The target is the Activator of Hsp90 ATPase homologue 1/2-like C-terminal domain-containing protein from Patulibacter.

Target sequence: MSDPVIDPIVRRELLLAADRDTVWSMLADADGLAEWLADEVELDVEPGAEGRLRWDDGEERRAVVEEVADRRRVVLRWWQEGGDPSLVELTLDEVDGGTRLVVVELPLAVLRAVGERLPAIVVGDGPAAGGVGGRPVARALACA

Starting minibinder: MKKKKKYRATLRDENGNVVDVVYAPSERKAIAIMLYRYVGKFSRLRRDNKNKKYTLTVERIEQ

Predicted complex (target, then binder):
């Protein structure tokens, strides 16, 4: 059965039996991201930084870091050349037995559509995509 | 230096079913492999159940 409800948001939650600092080190710089996210990463993980990610099959994405909350969250906006951008939110929490990683990807077109139906949703791609109050991905998840 | 695969990572779904098992030379590498497979490239959309929860454990094995 195909998806009976169109839900454009991708969410993955993983409970990792590893401490938060170990998991954070895999998100917090290009070398860490290159271990799992892409084959090559040129990106400083600092708010406003621009970079790129490449995969061995030739796929490439441009990225802008929208937010970094030390040891808790990284938010990226990324896109393929000629493609539509998405927000990707990576969030860590300490939990009993390890670290919970939640990863959400939300196409910006979907976020705008949700904001249109639910005016209280703040879209992060206004004049400055990273300038919204509150967390747009969290608000979109609450409305879906 | 040649590295032996001393660690086994097991990924389980929310019902406890084993989804995948990998062997790696370190705990970090085992975690990285599972993050790549199940997080690092999102399906573009909506063909899968979009809200998935997993538990990943890593154990050292003696060779």
């Amino acid at each position: 059965m195909s998806d009976p409800v169109i839900d454009p948001i991708v969410r993955r939650e993983l409970l990792l039996a590893a401490d938060r600092d170990t998991v954070w080190s895999m998100l917090a710089d290009a070398d860490g991201l290159a271990e799992w996210l892409a084959d090559e990463v040129e990106l400083d993980v600092e708010p406003g930084a621009e970079g790129r990610l490449r995969w061995d099959d030739g796929e490439e994405r441009r990225a802008v870091v929208e937010e970094v909350a030390d040891r808790r969250r990284v938010v990226l906006r990324w896109w393929q050349e000629g493609g539509d951008p998405s927000l990707v939110e990576l969030t860590l929490d300490e939990v009993d037995g390890g670290t919970r990683l939640v990863v959400v990807e939300l196409p910006l077109a979907v976020l705008r559509a949700v904001g249109e139906r639910l005016p209280a949703i703040v879209v992060g791609d206004g004049p400055a995509a990273g300038g919204v109050g509150g967390r747009p991905v969290a608000r979109a998840l609450a409305c879906a | 230096m040649k590295k032996k695969k001393k660690y086994r990572a097991t990924l389980r779904d929310e019902n406890g079913n084993v989804v995948d098992v990998v062997y790696a030379p370190s705990e970090r590498k085992a975690i990285a492999i599972m993050l790549y497979r199940y997080v690092g490239k999102f399906s573009r959309l909506r063909r899968d159940n979009k809200n998935k929860k997993y538990t990943l454990t890593v154990e050292r094995i003696e060779q």

All structures and binding outcomes here were computed, not measured.

## Mutant 1

Ala32→Trp + Tyr38→Glu + Phe42→Asn changed the binder's first two helices. Ala32 had rested against target Glu35, Tyr38 had grazed target Arg12, and Phe42 had touched target Val10. The mutant was predicted to bind far worse than the starting design, which remained the incumbent. No reliable bound arrangement emerged, and no single mutation could be blamed.

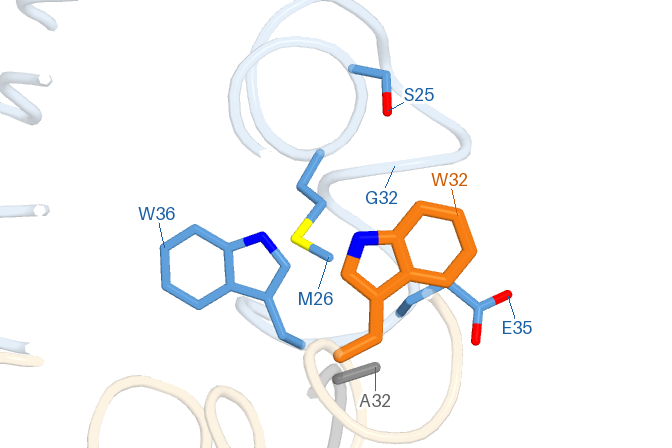
Ala32→Trp near target Met26, Glu35 and Trp36, with the old side chain gray, the new one orange and target residues blue. The close-ups each come from a single predicted structure, whose polar contacts are dashed; the text counts only contacts that most of the models share.

## Mutant 2

Arg44→His, in the second helix, replaced a residue that formed a salt bridge with target Glu59 but sat near the positive target Arg61. Predicted binding was essentially unchanged, and the incumbent stayed. His44 made no lasting contact, so the lost attraction and the relieved repulsion may have offset each other.

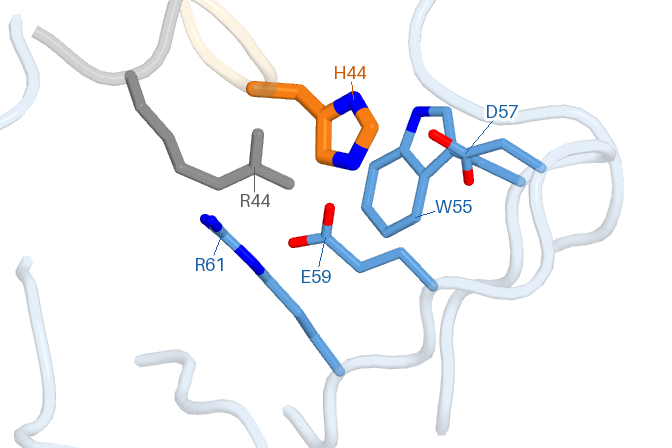
Arg44→His near target Glu59 and Arg61, with the old binder overlaid on the new pose.

## Mutant 3

Lys52→Gln lay in the binder's third strand, where the lysine paired backbone to backbone with target Arg11 and Glu13 and leaned on target Arg12. The prediction came out about level, and the mutation was dropped. Gln52 retained the Arg12 and Glu13 contacts, suggesting that positive charge was dispensable here.

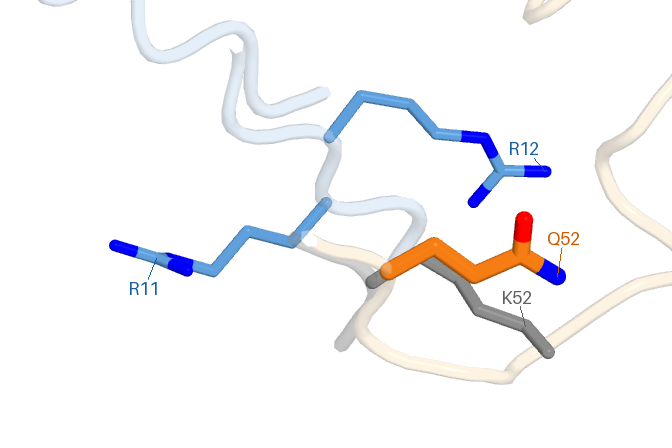
Lys52→Gln beside target Arg11 and Arg12.

## Mutant 4

Leu56→Gln altered the same strand further along. The leucine had lain against target Leu16, with backbone hydrogen bonds to target Leu15 and Ala17. This mutant was predicted to bind better and became the incumbent. Gln56 kept the Leu15 and Leu16 contacts and hydrogen-bonded to the Ala17 backbone, while binder Val58 settled against Ala17. These small differences did not clearly explain the gain.

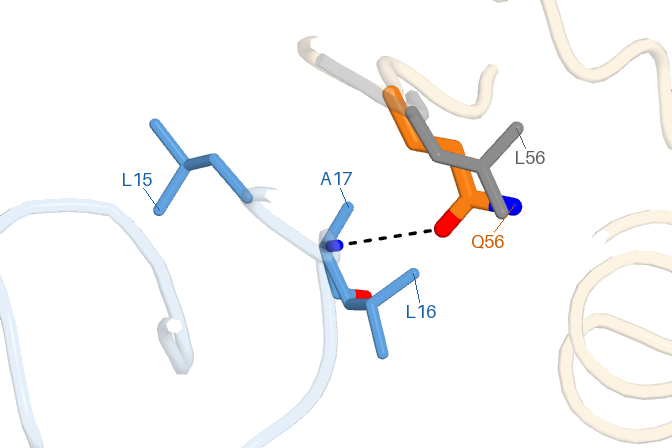
Leu56→Gln with target Leu15, Leu16 and Ala17.

## Mutant 5

Phe42→His swapped a ring that, in the incumbent, touched target Val10, Arg12, Val103 and Glu105. Predicted binding hardly moved, so phenylalanine stayed. His42 held no consistent contact, which suggested that this packing was not essential at that stage.

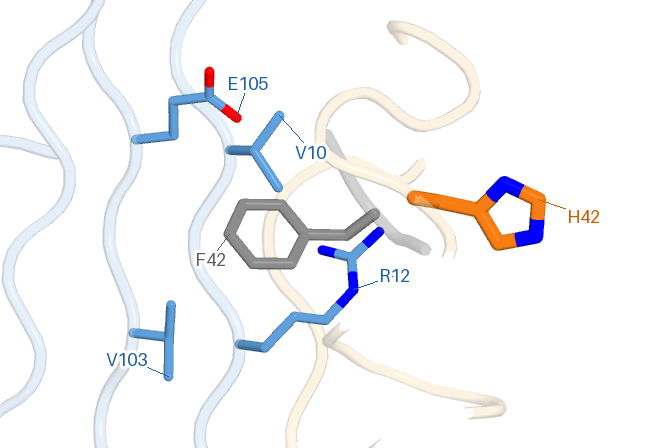
Phe42→His near target Val10, Arg12, Val103 and Glu105.

## Mutant 6

Tyr54→Asp changed a strand residue that covered target Leu14 and paired with the backbone of target Glu13 and Leu15. The mutant came out behind in the prediction and was discarded. Asp54 preserved the pairing and gained a salt bridge with target Arg12, but left Leu14, and binder Asn49 and Lys50 lost backbone bonds to the target. The charge pair probably could not replace the hydrophobic cover.

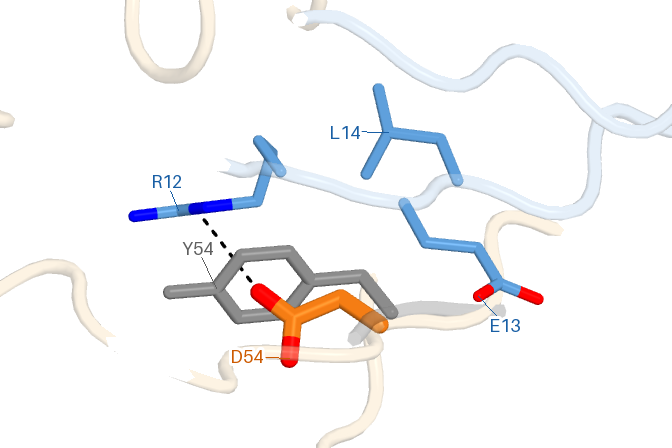
Tyr54→Asp with target Arg12, Glu13 and Leu14.

## Mutant 7

Val39→Ala + Asn49→Gly + Lys50→Tyr changed the first helix and the loop before the third strand. Val39 had touched target Leu14, Trp36 and Val103. Asn49 had a backbone bond to target Arg12, and Lys50 lay against target Asp7 and paired with target Arg11. Predicted binding was improved, and all three mutations entered the incumbent.

Ala39 touched only Trp36, and Gly49 kept the Arg12 bond. Tyr50 kept the Arg11 pairing, added a backbone bond to Arg12, and reached target Ile9 and Leu141. Binder Lys41 also gained a salt bridge with target Asp57. The ring's new hydrophobic contacts were a plausible contributor, but no mutation was tested alone.

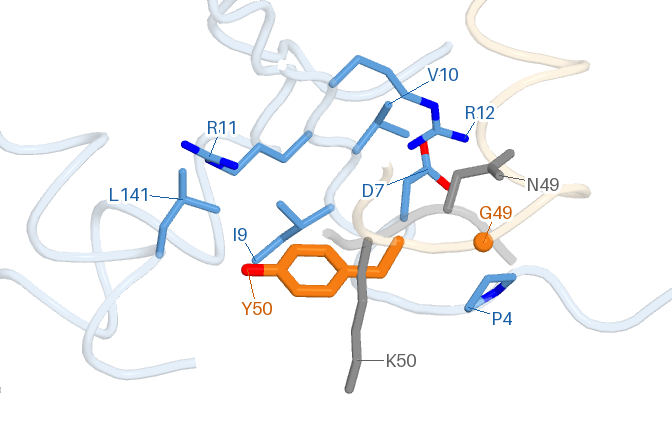
Lys50→Tyr and Asn49→Gly near target Ile9, Arg11, Arg12 and Leu141.

## Mutant 8

Ser43→His enlarged a second-helix residue that had no persistent target contact. The mutant was expected to bind about as well as the incumbent and was not kept. His43 met target Trp55 and Glu59 and hydrogen-bonded to target Asp57, but binder Lys41 lost its salt bridges to those acids. One set of contacts seemed to have been traded for another.

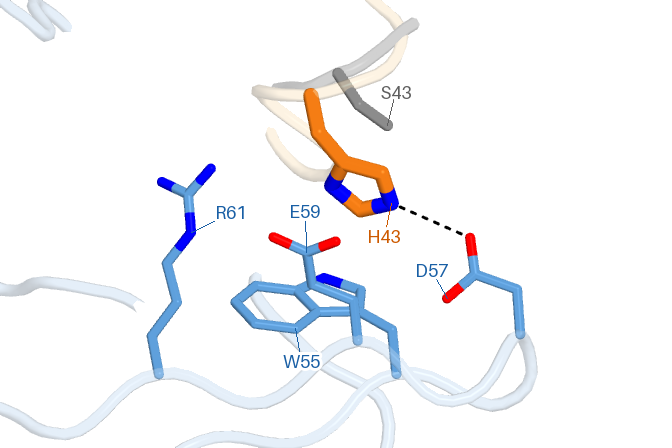
Ser43→His with target Trp55, Asp57 and Glu59.

## Mutant 9

Tyr38→Leu replaced a first-helix ring that only brushed target Arg12. Predicted binding was sharply reduced, and tyrosine was retained. Leu38 reached target Leu14, while binder Leu35 came away from target Leu16 and binder Leu45 from target Val10. The tyrosine may have supported the binder's own helix packing, as its direct contact hardly explained such a loss.

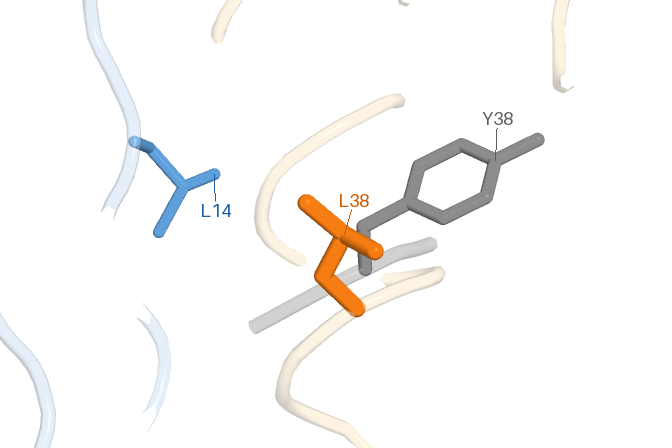
Tyr38→Leu beside target Leu14.

## Mutant 10

Lys53→Asn removed a strand charge that lay against target Glu13 and close to the like-charged target Arg11. The prediction showed no real change, leaving the incumbent in place. Asn53 still touched Glu13 and hydrogen-bonded to Arg11. Between oppositely charged neighbors, a neutral side chain apparently served equally well.

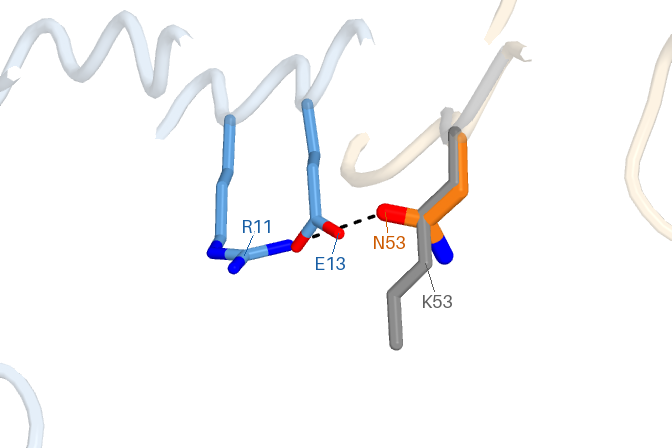
Lys53→Asn with target Arg11 and Glu13.

## Mutant 11

In Arg28→His + Lys41→Arg + Gly49→Gln, the outgoing Arg28 had hydrogen-bonded to target Ser25, touched target Met26 and formed a salt bridge with target Glu35. Lys41 had bridged to target Asp57 and Glu59, and the Gly49 backbone had bonded to target Arg12. The mutant was expected to be a weaker binder and was set aside.

His28 kept Met26 and hydrogen-bonded to Glu35, Arg41 found no stable partner, and Gln49 added packing against Arg12. The vanished salt bridges were a likely cost, though the mutations could not be separated.

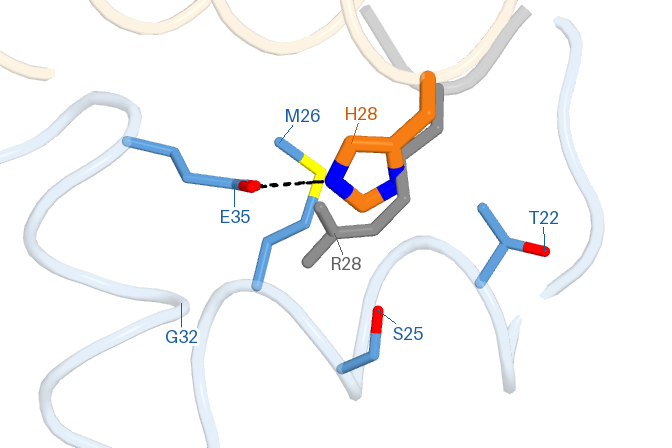
Arg28→His near target Ser25, Met26 and Glu35.

## Mutant 12

Gln56→Leu restored the original residue in place of a glutamine that touched target Leu16 and bonded to the backbone of target Leu15 and Ala17. It came out ahead in the prediction and became the incumbent. Leu56 regained backbone pairing with Ala17. Elsewhere, binder Tyr36 packed against target Asp39, binder Gly40 bonded to target Trp55, and binder Lys41 bridged to target Asp56.

The opposite swap had also been favored, before the mutations at 39, 49 and 50. The preference may therefore have depended on the rest of the binder, and local contacts did not account for it.

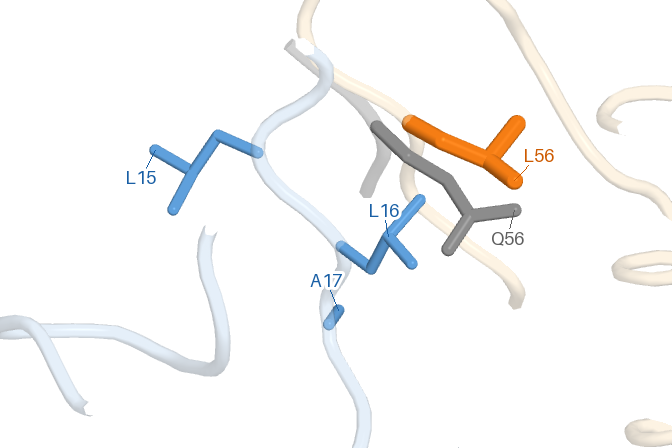
Gln56→Leu with target Leu15, Leu16 and Ala17.

## Mutant 13

Leu56→Trp put a much larger side chain where leucine met target Leu16 and paired with target Leu15 and Ala17. The mutant was predicted to bind much worse and was rejected. Trp56 kept those contacts, but binder Tyr36 lost target Asp39 and binder Ala39 lost target Trp36. The extra bulk may have disturbed how the first helix sat.

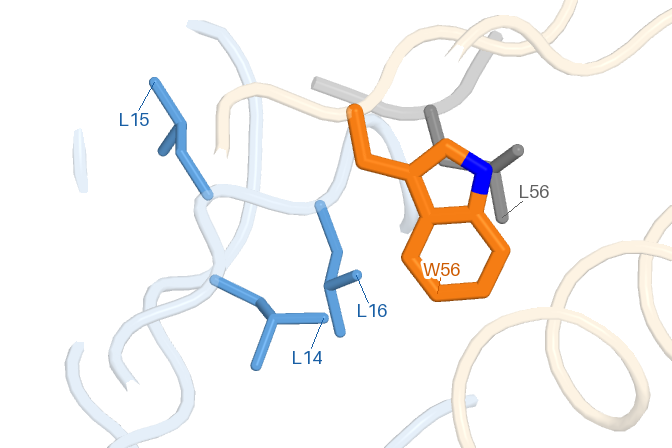
Leu56→Trp near target Leu14, Leu15 and Leu16.

## Mutant 14

Lys41→Tyr + Tyr50→Met + Tyr54→Val replaced the lysine bridging to target Asp56 and Asp57, the ring on target Ile9 and Leu141, and the ring on target Leu14. Predicted binding fell steeply, and none was carried forward. Tyr41 touched target Trp55 and hydrogen-bonded to Asp57, Met50 kept only a backbone bond to target Arg12, and Val54 retained its pairing and the Leu14 contact. Lost salt bridges and lost aromatic packing could both have contributed.

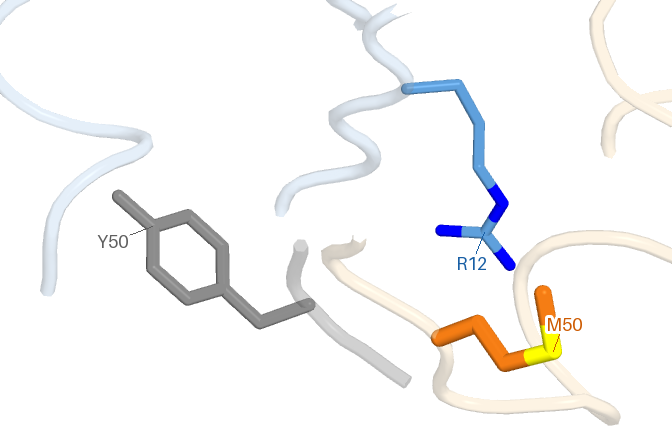
Tyr50→Met near target Arg12, with the old binder overlaid on the new pose.

## Mutant 15

Leu35→Trp + Phe42→Asn + Tyr54→Met changed three hydrophobic residues. Leu35 had nestled among target Leu16, Met26, Trp36 and Leu101, Phe42 had touched target Trp78, Val103 and Glu105, and Tyr54 had covered target Leu14. The mutant was expected to be a far weaker binder, and the incumbent stood. No dependable complex was predicted. Tryptophan may have overfilled the leucine's pocket, but its effect was not isolated.

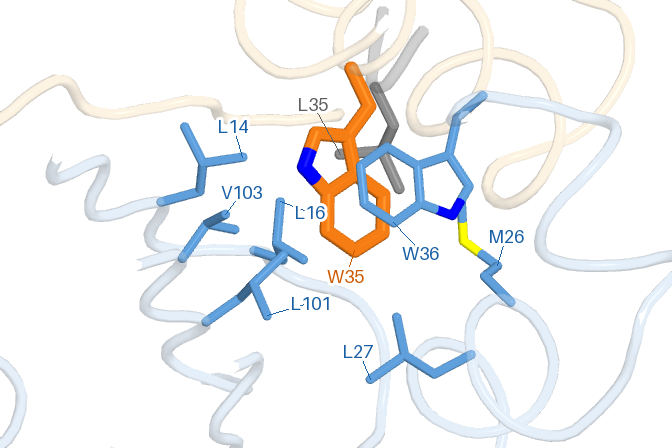
Leu35→Trp among target Leu16, Met26, Trp36 and Leu101.

## Mutant 16

Leu45→Phe enlarged a second-helix residue that lay against target Val10 and Arg12, with a backbone bond to the latter. Predicted binding was reduced, so leucine stayed. Phe45 made the same contacts, but binder Tyr36, Gly40 and Lys41 lost contacts with target Asp39, Trp55 and Asp56, respectively. The ring perhaps nudged the helices out of position.

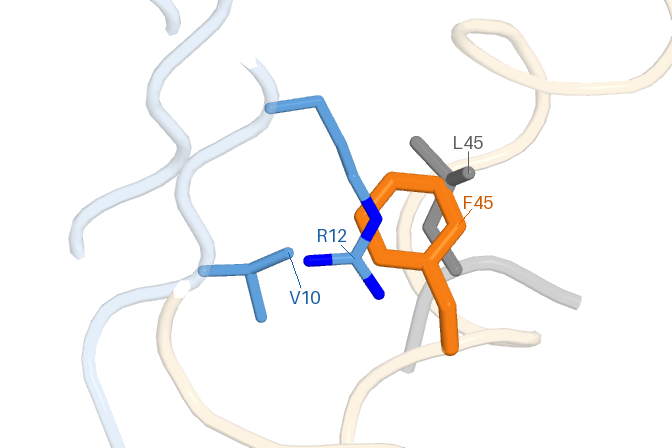
Leu45→Phe against target Val10 and Arg12.

## Mutant 17

Ala39→Lys placed a long, charged side chain where a methyl group had met target Trp36. The mutant came out far behind in the prediction and was dropped. Lys39 touched target Trp36 and Leu37, but the binder shifted, with its Leu35 leaving target Met26 and its Tyr36 leaving target Asp39. This hydrophobic site had accommodated valine and alanine, and probably suited neither lysine's length nor its charge.

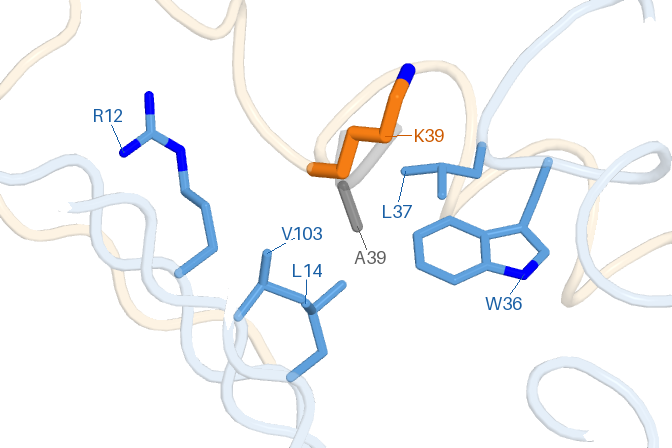
Ala39→Lys near target Leu14, Trp36, Leu37 and Val103.

## What the predictions favor

The best design was mutant 12, which differed from the start by Val39→Ala + Asn49→Gly + Lys50→Tyr and was predicted to bind far better.

Final sequence: MKKKKKYRATLRDENGNVVDVVYAPSERKAIAIMLYRYAGKFSRLRRDGYNKKYTLTVERIEQ

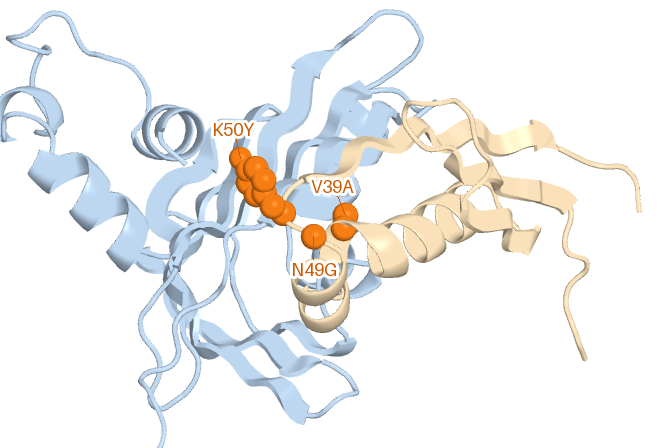
The whole final complex, with the target pale blue, the binder pale orange and side chains that differ from the start as orange spheres.

The predictions favored a binder strand, with its preceding loop, paired along target Arg11 to Ala17. On the binder, they favored tyrosine at 54 over target Leu14 and, as part of a combined change, tyrosine at 50 against target Ile9 and Leu141. Binder positions 52 and 53 tolerated neutral polar residues, and 56 accepted leucine or glutamine depending on context.

On the binder's helices, the favored pattern was Leu35 and a small nonpolar residue at 39 against the patch around target Trp36, with Leu45 on target Val10 and Tyr38 retained despite its slight contact. Binder Arg28 and Lys41 complemented target Glu35, Asp56 and Asp57, though neither was tested alone. Histidine at binder positions 42, 43 or 44 made little difference.

The predictions disfavored extra bulk at binder positions 45 and 56, lysine at 39, aspartate at 54 and leucine at 38. A new local contact was no advantage when contacts elsewhere in the interface gave way.